Student: How does a nanobody grip a patch where small, oily helix side chains sit among charged groups and a glutamate-rich loop? That is the problem on the phosphocarrier protein HPr from a Planctomycetaceae bacterium.

The target sequence is MTAATQELPQGPGPLTARRRVVFTRASGLHLRPADQLVRRAAAFQADIWLEGPGGRASGKSLLDLMVLAAACGTMLEIEARGPDAEEAVAALAALIGTGFEASEEGGHYAR

The starting nanobody is EVQLVESGGGVVQPGGSLRLSCVASRINYRLYEMAWYRQTPGNQRDWLATIFEGDFKVYADSVKGRFTVSRDNAKNTVYLQMNSLRPEDTALYYCRDKREGYWGQGTLVTVSS

Modelled complex:
């Protein structure tokens, strides 16, 4: 047990949160959706990981996520540890579950 | 220099609805990434919902389907629509600017039969 950060939550918010989500993007987890994931994950203090059949990747590492290479239909488990862990897993699960449609306007590269 | 002000709290019967508002004290201050929280008498402070730039929205499981966060840029206001309220929703509700970390002072919601 390490008291590395004293930005203590005001309530019983868990130090760890987990959420399962099905990856729904037909073209898979390539550079653009991986970048969207990293940018969303960077907004949180929590450490974030995604786990699939092929391994475990840091949610804040573009390279890790591209190596994970999730295909459409893959079940992923999102794990976060930190003061905002619950919000982090909710945000990433929603992004993955919507197929990354909601995060950028324009849609020029939606293939 | 920016203050966030919540309003719309009150007493409501179970099953009722309330809409909370959050505004910034400065009219040119944009509410890009905003979140709602509540604190219960048991000193529990729970995240409820976040609205991101581009209107991407996320919700805590405990309120998904009942609460809706939204933004009206013309009024520089963020809302929390709360439906199907239960006694366990009784709490002090406040908004937070996720980018700058500002908090509001809260608005009390009491759900009581």

Tutor: It has to cover the nonpolar surface while leaving nearby charges with partners or water. Nothing here has been made or assayed, so structures and binding effects alike are predictions. Numbering runs sequentially along each chain, without an antibody scheme.

At the start, the binder's Trp47, Phe52, Phe56 and Val58 cover a target helix bearing Ala90, Ala91, Ala94 and Leu95. Both phenylalanines also reach target Arg40.

Student: What do the binder mutations Thr50Ser and Lys98Thr do together?

Tutor: Predicted affinity falls. Both original residues engage target Glu87, Thr50 by a hydrogen bond and Lys98 by a salt bridge. The mutant has no reliable pose. Losing the charge pair may matter, but the two effects cannot be separated.

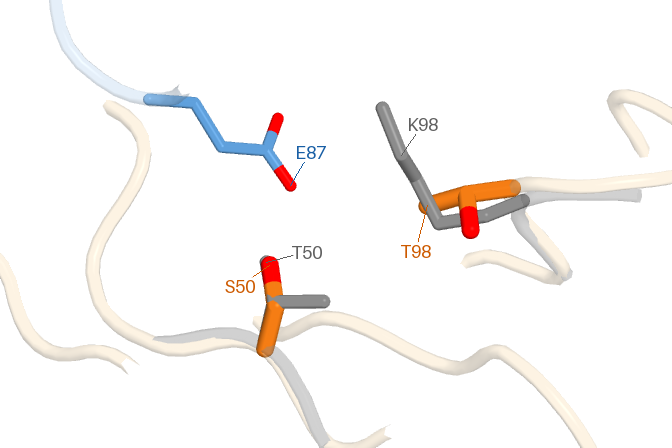
Thr50Ser and Lys98Thr near target Glu87, with old side chains gray, new ones orange and target residues blue. The close-ups each come from a single predicted structure, whose polar contacts are dashed; the discussion ignores those that don't recur across predictions.

Student: And Phe52Gly with Gly54Tyr?

Tutor: That is predicted to impair binding severely, and the model cannot place the binder with confidence. Glycine removes the ring lying against target Arg40 and Ala91. Tyrosine adds bulk where Gly54 only grazes target Ala102, so it may not fit.

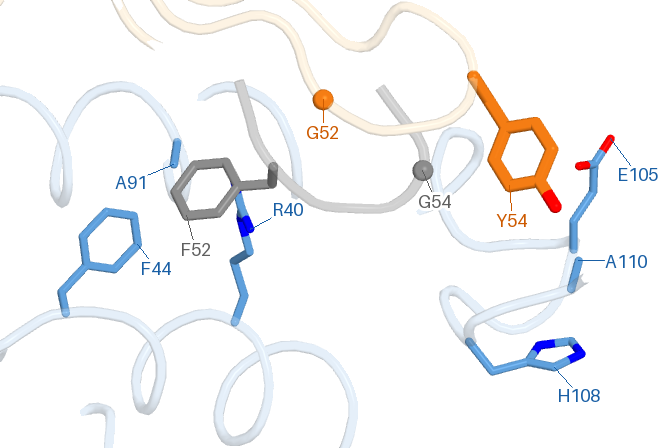
Phe52Gly and Gly54Tyr, with target Arg40, Phe44, Ala91 and Glu105.

Student: What about Phe52Arg with Lys98Leu?

Tutor: It is far inferior by the score, with no trustworthy pose. Arginine would bring a positive charge toward target Arg40, while leucine cannot form the salt bridge to target Glu87. Either could hurt.

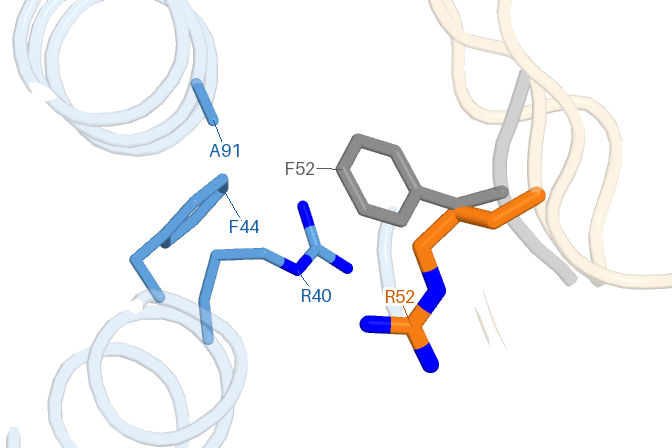
Phe52Arg beside target Arg40, Phe44 and Ala91.

Student: How do Phe56Trp and Tyr59Gly fare?

Tutor: Predicted affinity rises, making this the best design so far. The contacts do not readily explain it. Phe56 touches target Arg40, Ala94, Leu95 and Ala102, whereas Trp56 keeps only Ala94, and position 59 loses a marginal touch on Ala90. The binder shifts, so its Tyr37 rests against target Glu87 and its Thr50 loses the hydrogen bond there. Both mutations carry forward.

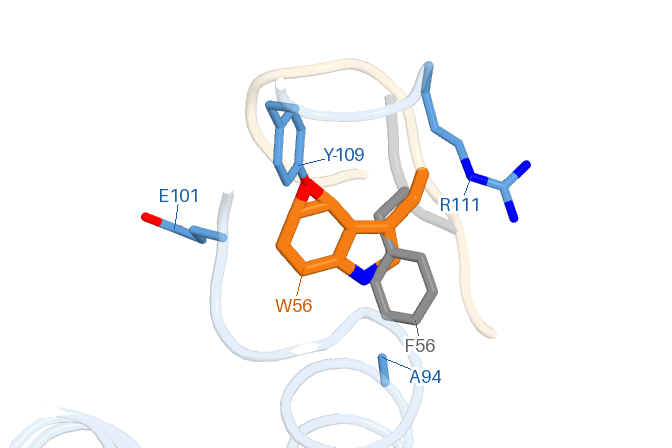
Phe56Trp with target Ala94, Glu101, Tyr109 and Arg111.

Student: What does Asp55Gln do to that design?

Tutor: It is predicted to be very damaging, and the pose becomes uncertain. Asp55 only brushes target Arg111, which hardly accounts for so much. Its charge or its effect on the shape of CDR2 may be involved.

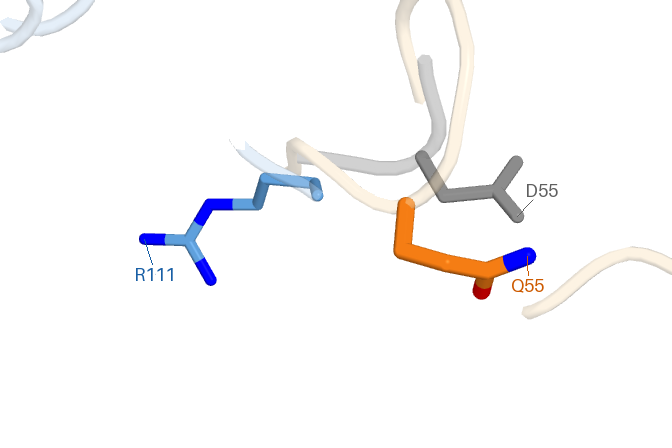
Asp55Gln near target Arg111.

Student: Suppose we make Phe52Glu and Gly54Arg.

Tutor: Predicted affinity falls steeply, with no dependable pose. Glutamate might pair with target Arg40, but it replaces a ring that also covers Ala91. Arginine adds size and charge where Gly54 skims target Tyr109 and Arg111.

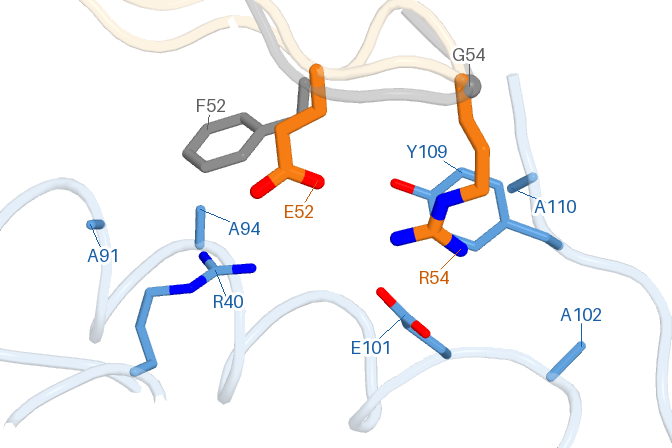
Phe52Glu and Gly54Arg among target Arg40, Ala91, Ala94 and Tyr109.

Student: And Phe52Tyr with Asp55Ser?

Tutor: This mutant is inferior by the score. In a shifted pose, Tyr52 trades packing on target Arg40 and Ala91 for a hydrogen bond to Glu87, and Ser55 has no lasting contact. Binder Thr50 regains Glu87 while Tyr37 loses it. Extra hydrogen bonds need not make up for lost packing.

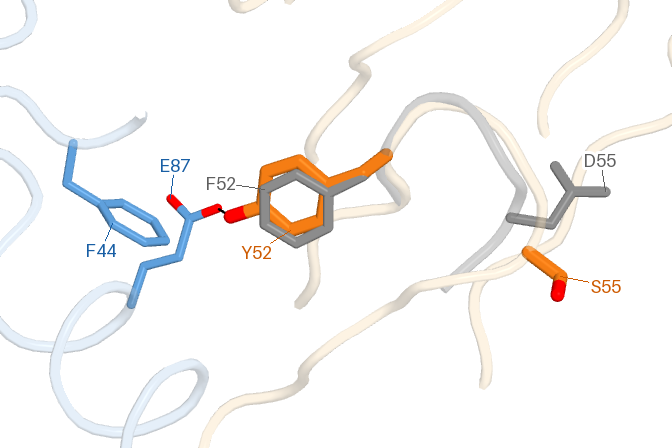
Phe52Tyr and Asp55Ser, with target Phe44 and Glu87.

Student: What happens with Glu33Asn and Trp56Phe?

Tutor: They are predicted to impair binding. Glu33 forms a salt bridge with target Arg40 in the best design so far, while Asn33 holds nothing steadily. Phe56 touches target Leu95 as well as Ala94, but the binder moves and its Tyr37 stops packing on Glu87. Neither mutation can be singled out.

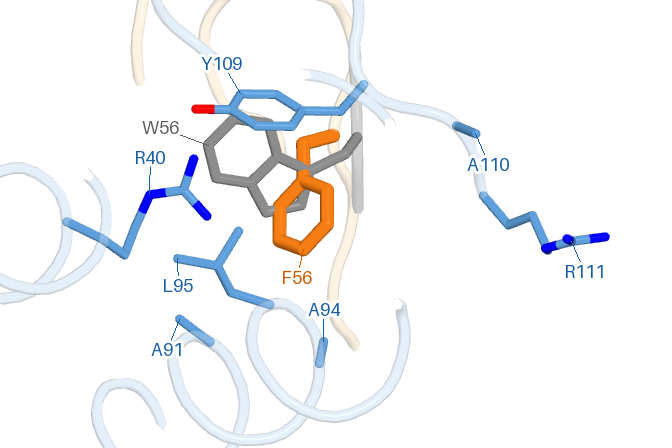
Trp56Phe with target Arg40, Ala91, Ala94 and Leu95.

Student: How about Glu33Trp alone?

Tutor: Predicted affinity rises sharply, and this becomes the best design so far. The salt bridge gives way to an indole ring packed against target Arg40, Ala43, Phe44 and Glu104. As the pose adjusts, binder Phe52 reaches target Ala102, binder Lys98 meets Phe44, and binder Glu53 forms a backbone hydrogen bond with Ser103. Covering this largely nonpolar patch seems worth more than the charge pair.

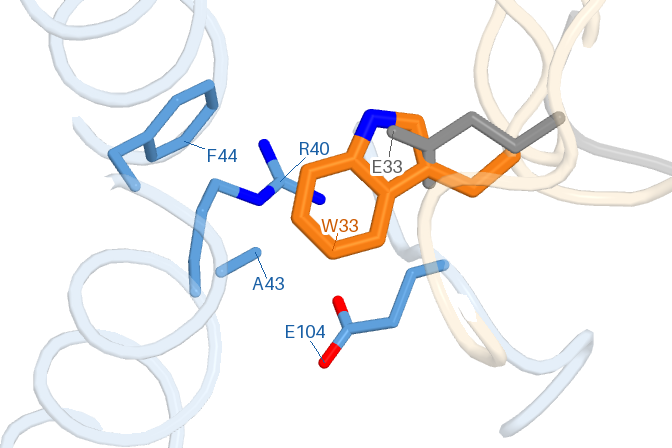
Glu33Trp against target Arg40, Ala43, Phe44 and Glu104.

Student: What do Asp55Asn and Gly59Tyr do on top of that?

Tutor: Together they are predicted to be damaging. Neither position holds the target steadily before or after, so the effect is presumably indirect. Binder Trp33 loses target Glu104, Trp56 loses Glu101, and the Glu53 backbone bond to Ser103 disappears.

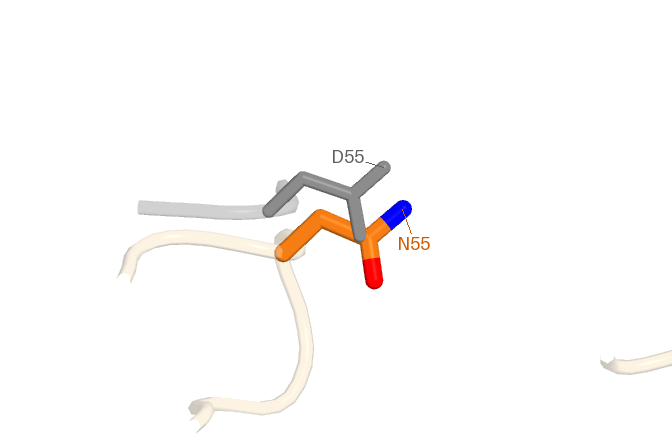
Asp55Asn, with no target residue near enough to draw.

Student: And Arg99Met?

Tutor: Predicted affinity falls. Arg99 in CDR3 lies against target Glu105, whereas methionine finds no stable partner. The binder shifts, losing its contacts from Trp33 to Glu104, Phe52 to Ala102 and Glu53 to the Ser103 backbone. A positive side chain may help hold this acidic loop.

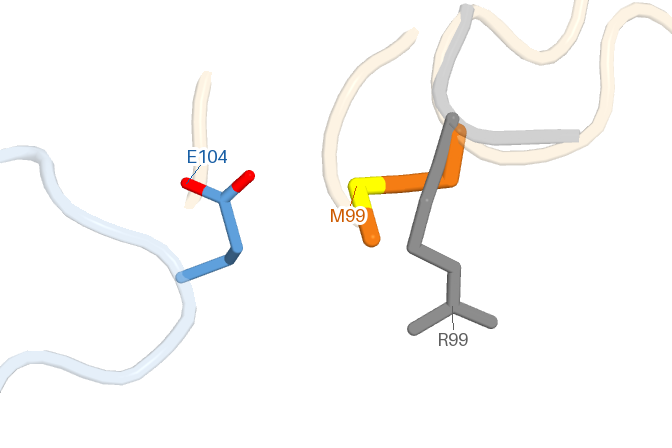
Arg99Met near target Glu104.

Student: What if Asp55Asn and Arg99Met are combined?

Tutor: That mutant is far inferior by the score. The same contacts vanish as with Arg99Met alone, and position 55 still has no steady partner. The larger drop suggests that Asp55 contributes something the contacts do not reveal.

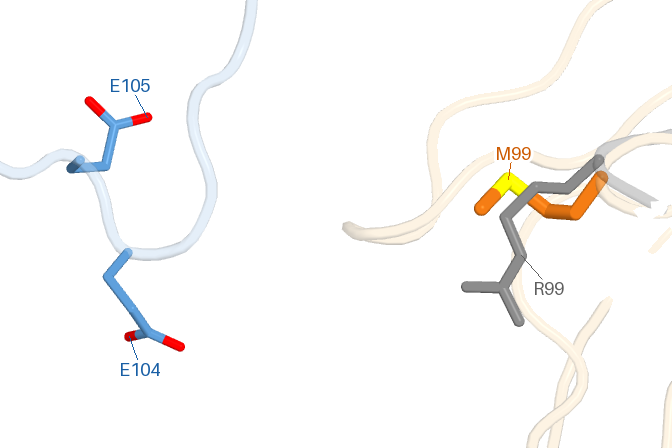
Arg99Met with target Glu104 and Glu105.

Student: How does Tyr32Lys with Trp33Phe compare?

Tutor: It is predicted to impair binding greatly, leaving no credible pose. Tyr32 rests on target Glu105 and Gly106, and Trp33 spans target Arg40, Ala43, Phe44 and Glu104. The smaller ring may cover too little, though both positions change at once.

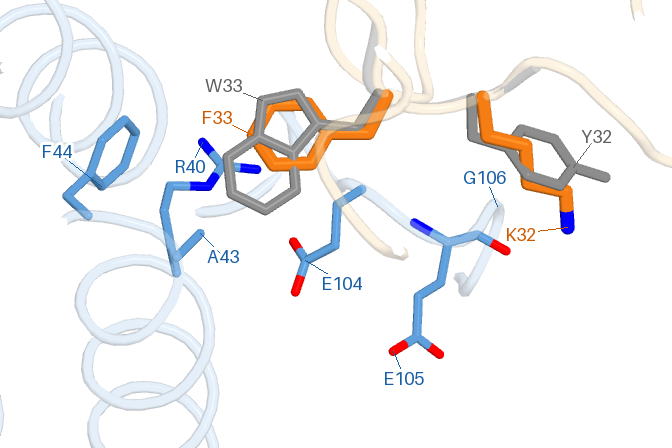
Tyr32Lys and Trp33Phe, with target Arg40, Phe44, Glu104 and Glu105.

Student: What about Glu53Asn?

Tutor: Predicted affinity falls a long way, and the binder's placement is unclear. Glu53 packs on target Ser103 and Gly106 and bonds to the Ser103 backbone. Asparagine has the same backbone atoms, so the side chain's length or charge probably matters.

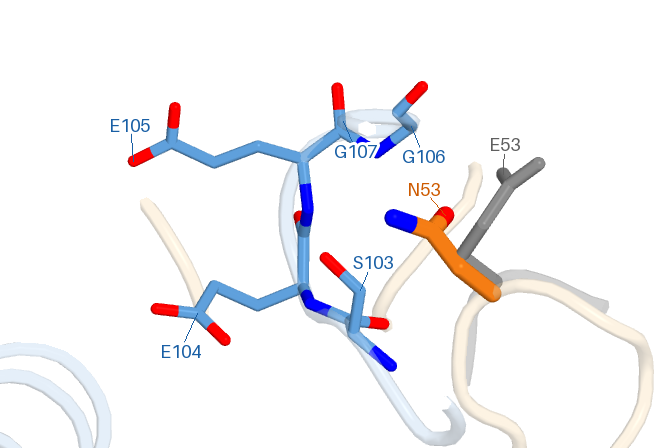
Glu53Asn along the target stretch from Ser103 to Gly107.

Student: And Tyr32Lys with Arg99Met?

Tutor: The pair is predicted to be advantageous, and both carry into the new best design so far. Lys32 keeps tyrosine's packing on target Glu105 and adds a salt bridge, while Met99 leaves Glu105 and just grazes Arg40. In the shifted pose, binder Glu53 pairs with target Arg40 and moves its backbone bond from Ser103 to Ala102. Binder Phe52 exchanges Arg40 for Leu95.

Since Arg99Met alone lowers predicted affinity, Lys32 makes the difference when Met99 is present, perhaps by taking over as the positive partner for Glu105.

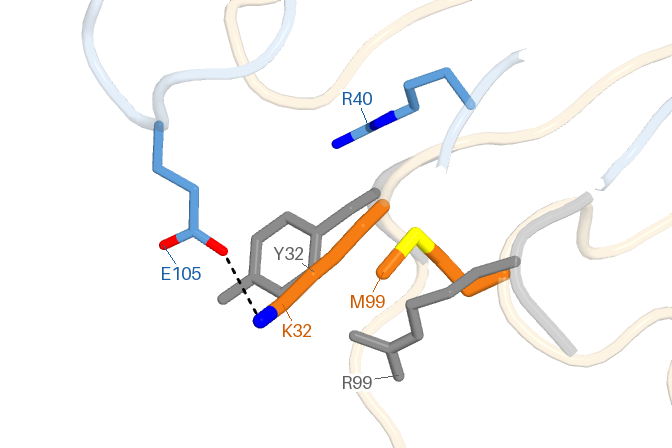
Tyr32Lys and Arg99Met with target Arg40 and Glu105.

Student: What follows from Lys32Arg and Phe52Trp?

Tutor: They are predicted to be severely damaging, and no convincing pose emerges. Arginine keeps the charge that pairs with target Glu105 but changes its geometry. Tryptophan may be too large where Phe52 fits against target Ala91, Ala94, Leu95 and Ala102.

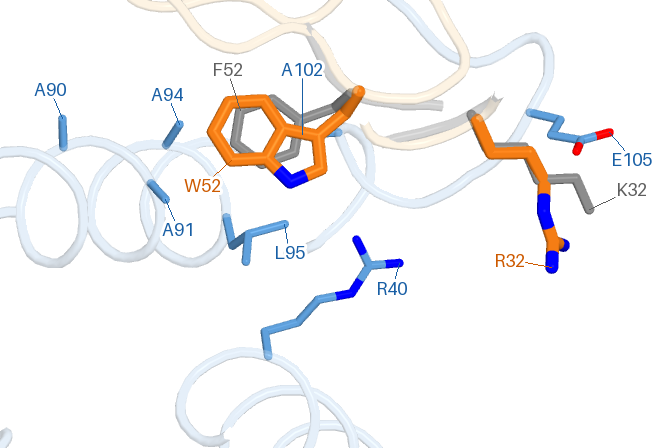
Lys32Arg and Phe52Trp, with target Ala91, Ala94, Leu95 and Glu105.

Student: And Phe52His with Gly54Arg?

Tutor: Predicted affinity falls heavily, again without a reliable pose. Histidine brings polarity to that same oily patch. Gly54 makes a backbone hydrogen bond with target Ala102, a close approach that arginine could obstruct.

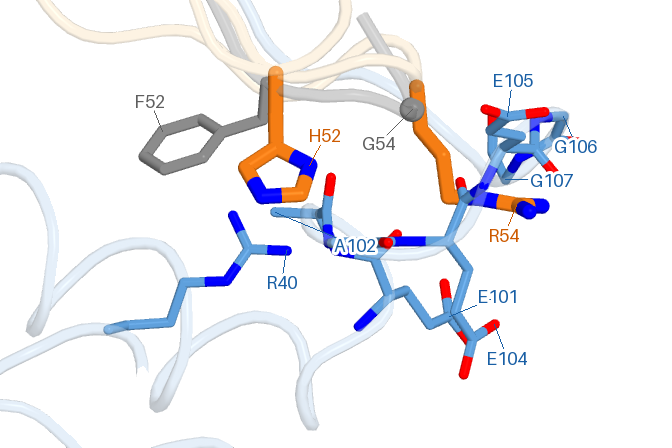
Phe52His and Gly54Arg, with target Arg40, Glu101, Ala102 and Ser103.

Student: Which design comes out on top overall?

Tutor: The one carrying Tyr32Lys, Glu33Trp, Phe56Trp, Tyr59Gly and Arg99Met. It is far superior to the start by the score, and its interface is predicted with confidence.

Its sequence is EVQLVESGGGVVQPGGSLRLSCVASRINYRLKWMAWYRQTPGNQRDWLATIFEGDWKVGADSVKGRFTVSRDNAKNTVYLQMNSLRPEDTALYYCRDKMEGYWGQGTLVTVSS

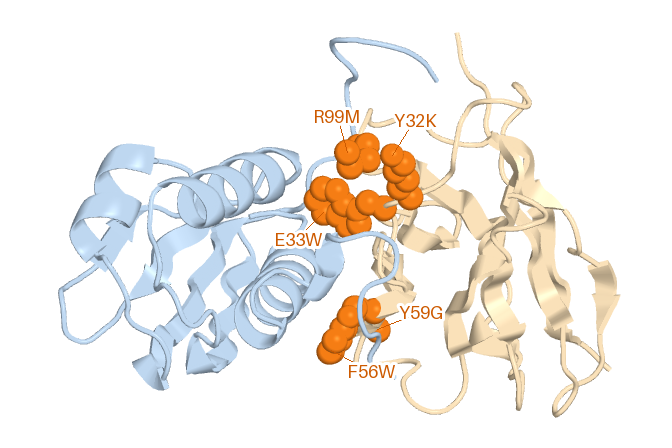
The final complex, with the target pale blue, the binder pale orange and side chains that differ from the start as orange spheres.

Student: So what does this target want from a binder?

Tutor: The predictions favor aromatic cover with well-placed charges around it. Binder Trp33 covers target Arg40, Ala43 and Phe44, and Phe52 fits against Ala91, Ala94, Leu95 and Ala102. Binder Trp56 ends up against target Thr98, Ala102, Tyr109 and Ala110, while framework Tyr37, Trp47 and Val58 cover the stretch from Glu86 to Ala90.

Three salt bridges join binder to target: Lys32 to Glu105, Glu53 to Arg40 and Lys98 to Glu87. Binder Glu53 and Gly54 also hold the backbone of target Ala102.

The predictions argue against shrinking Trp33, replacing Phe52 or Lys98, or adding bulk at Gly54, although those changes appear only in double mutants. They also favor keeping Glu53 and Asp55 acidic, and not removing Arg99 unless another positive side chain can meet target Glu105.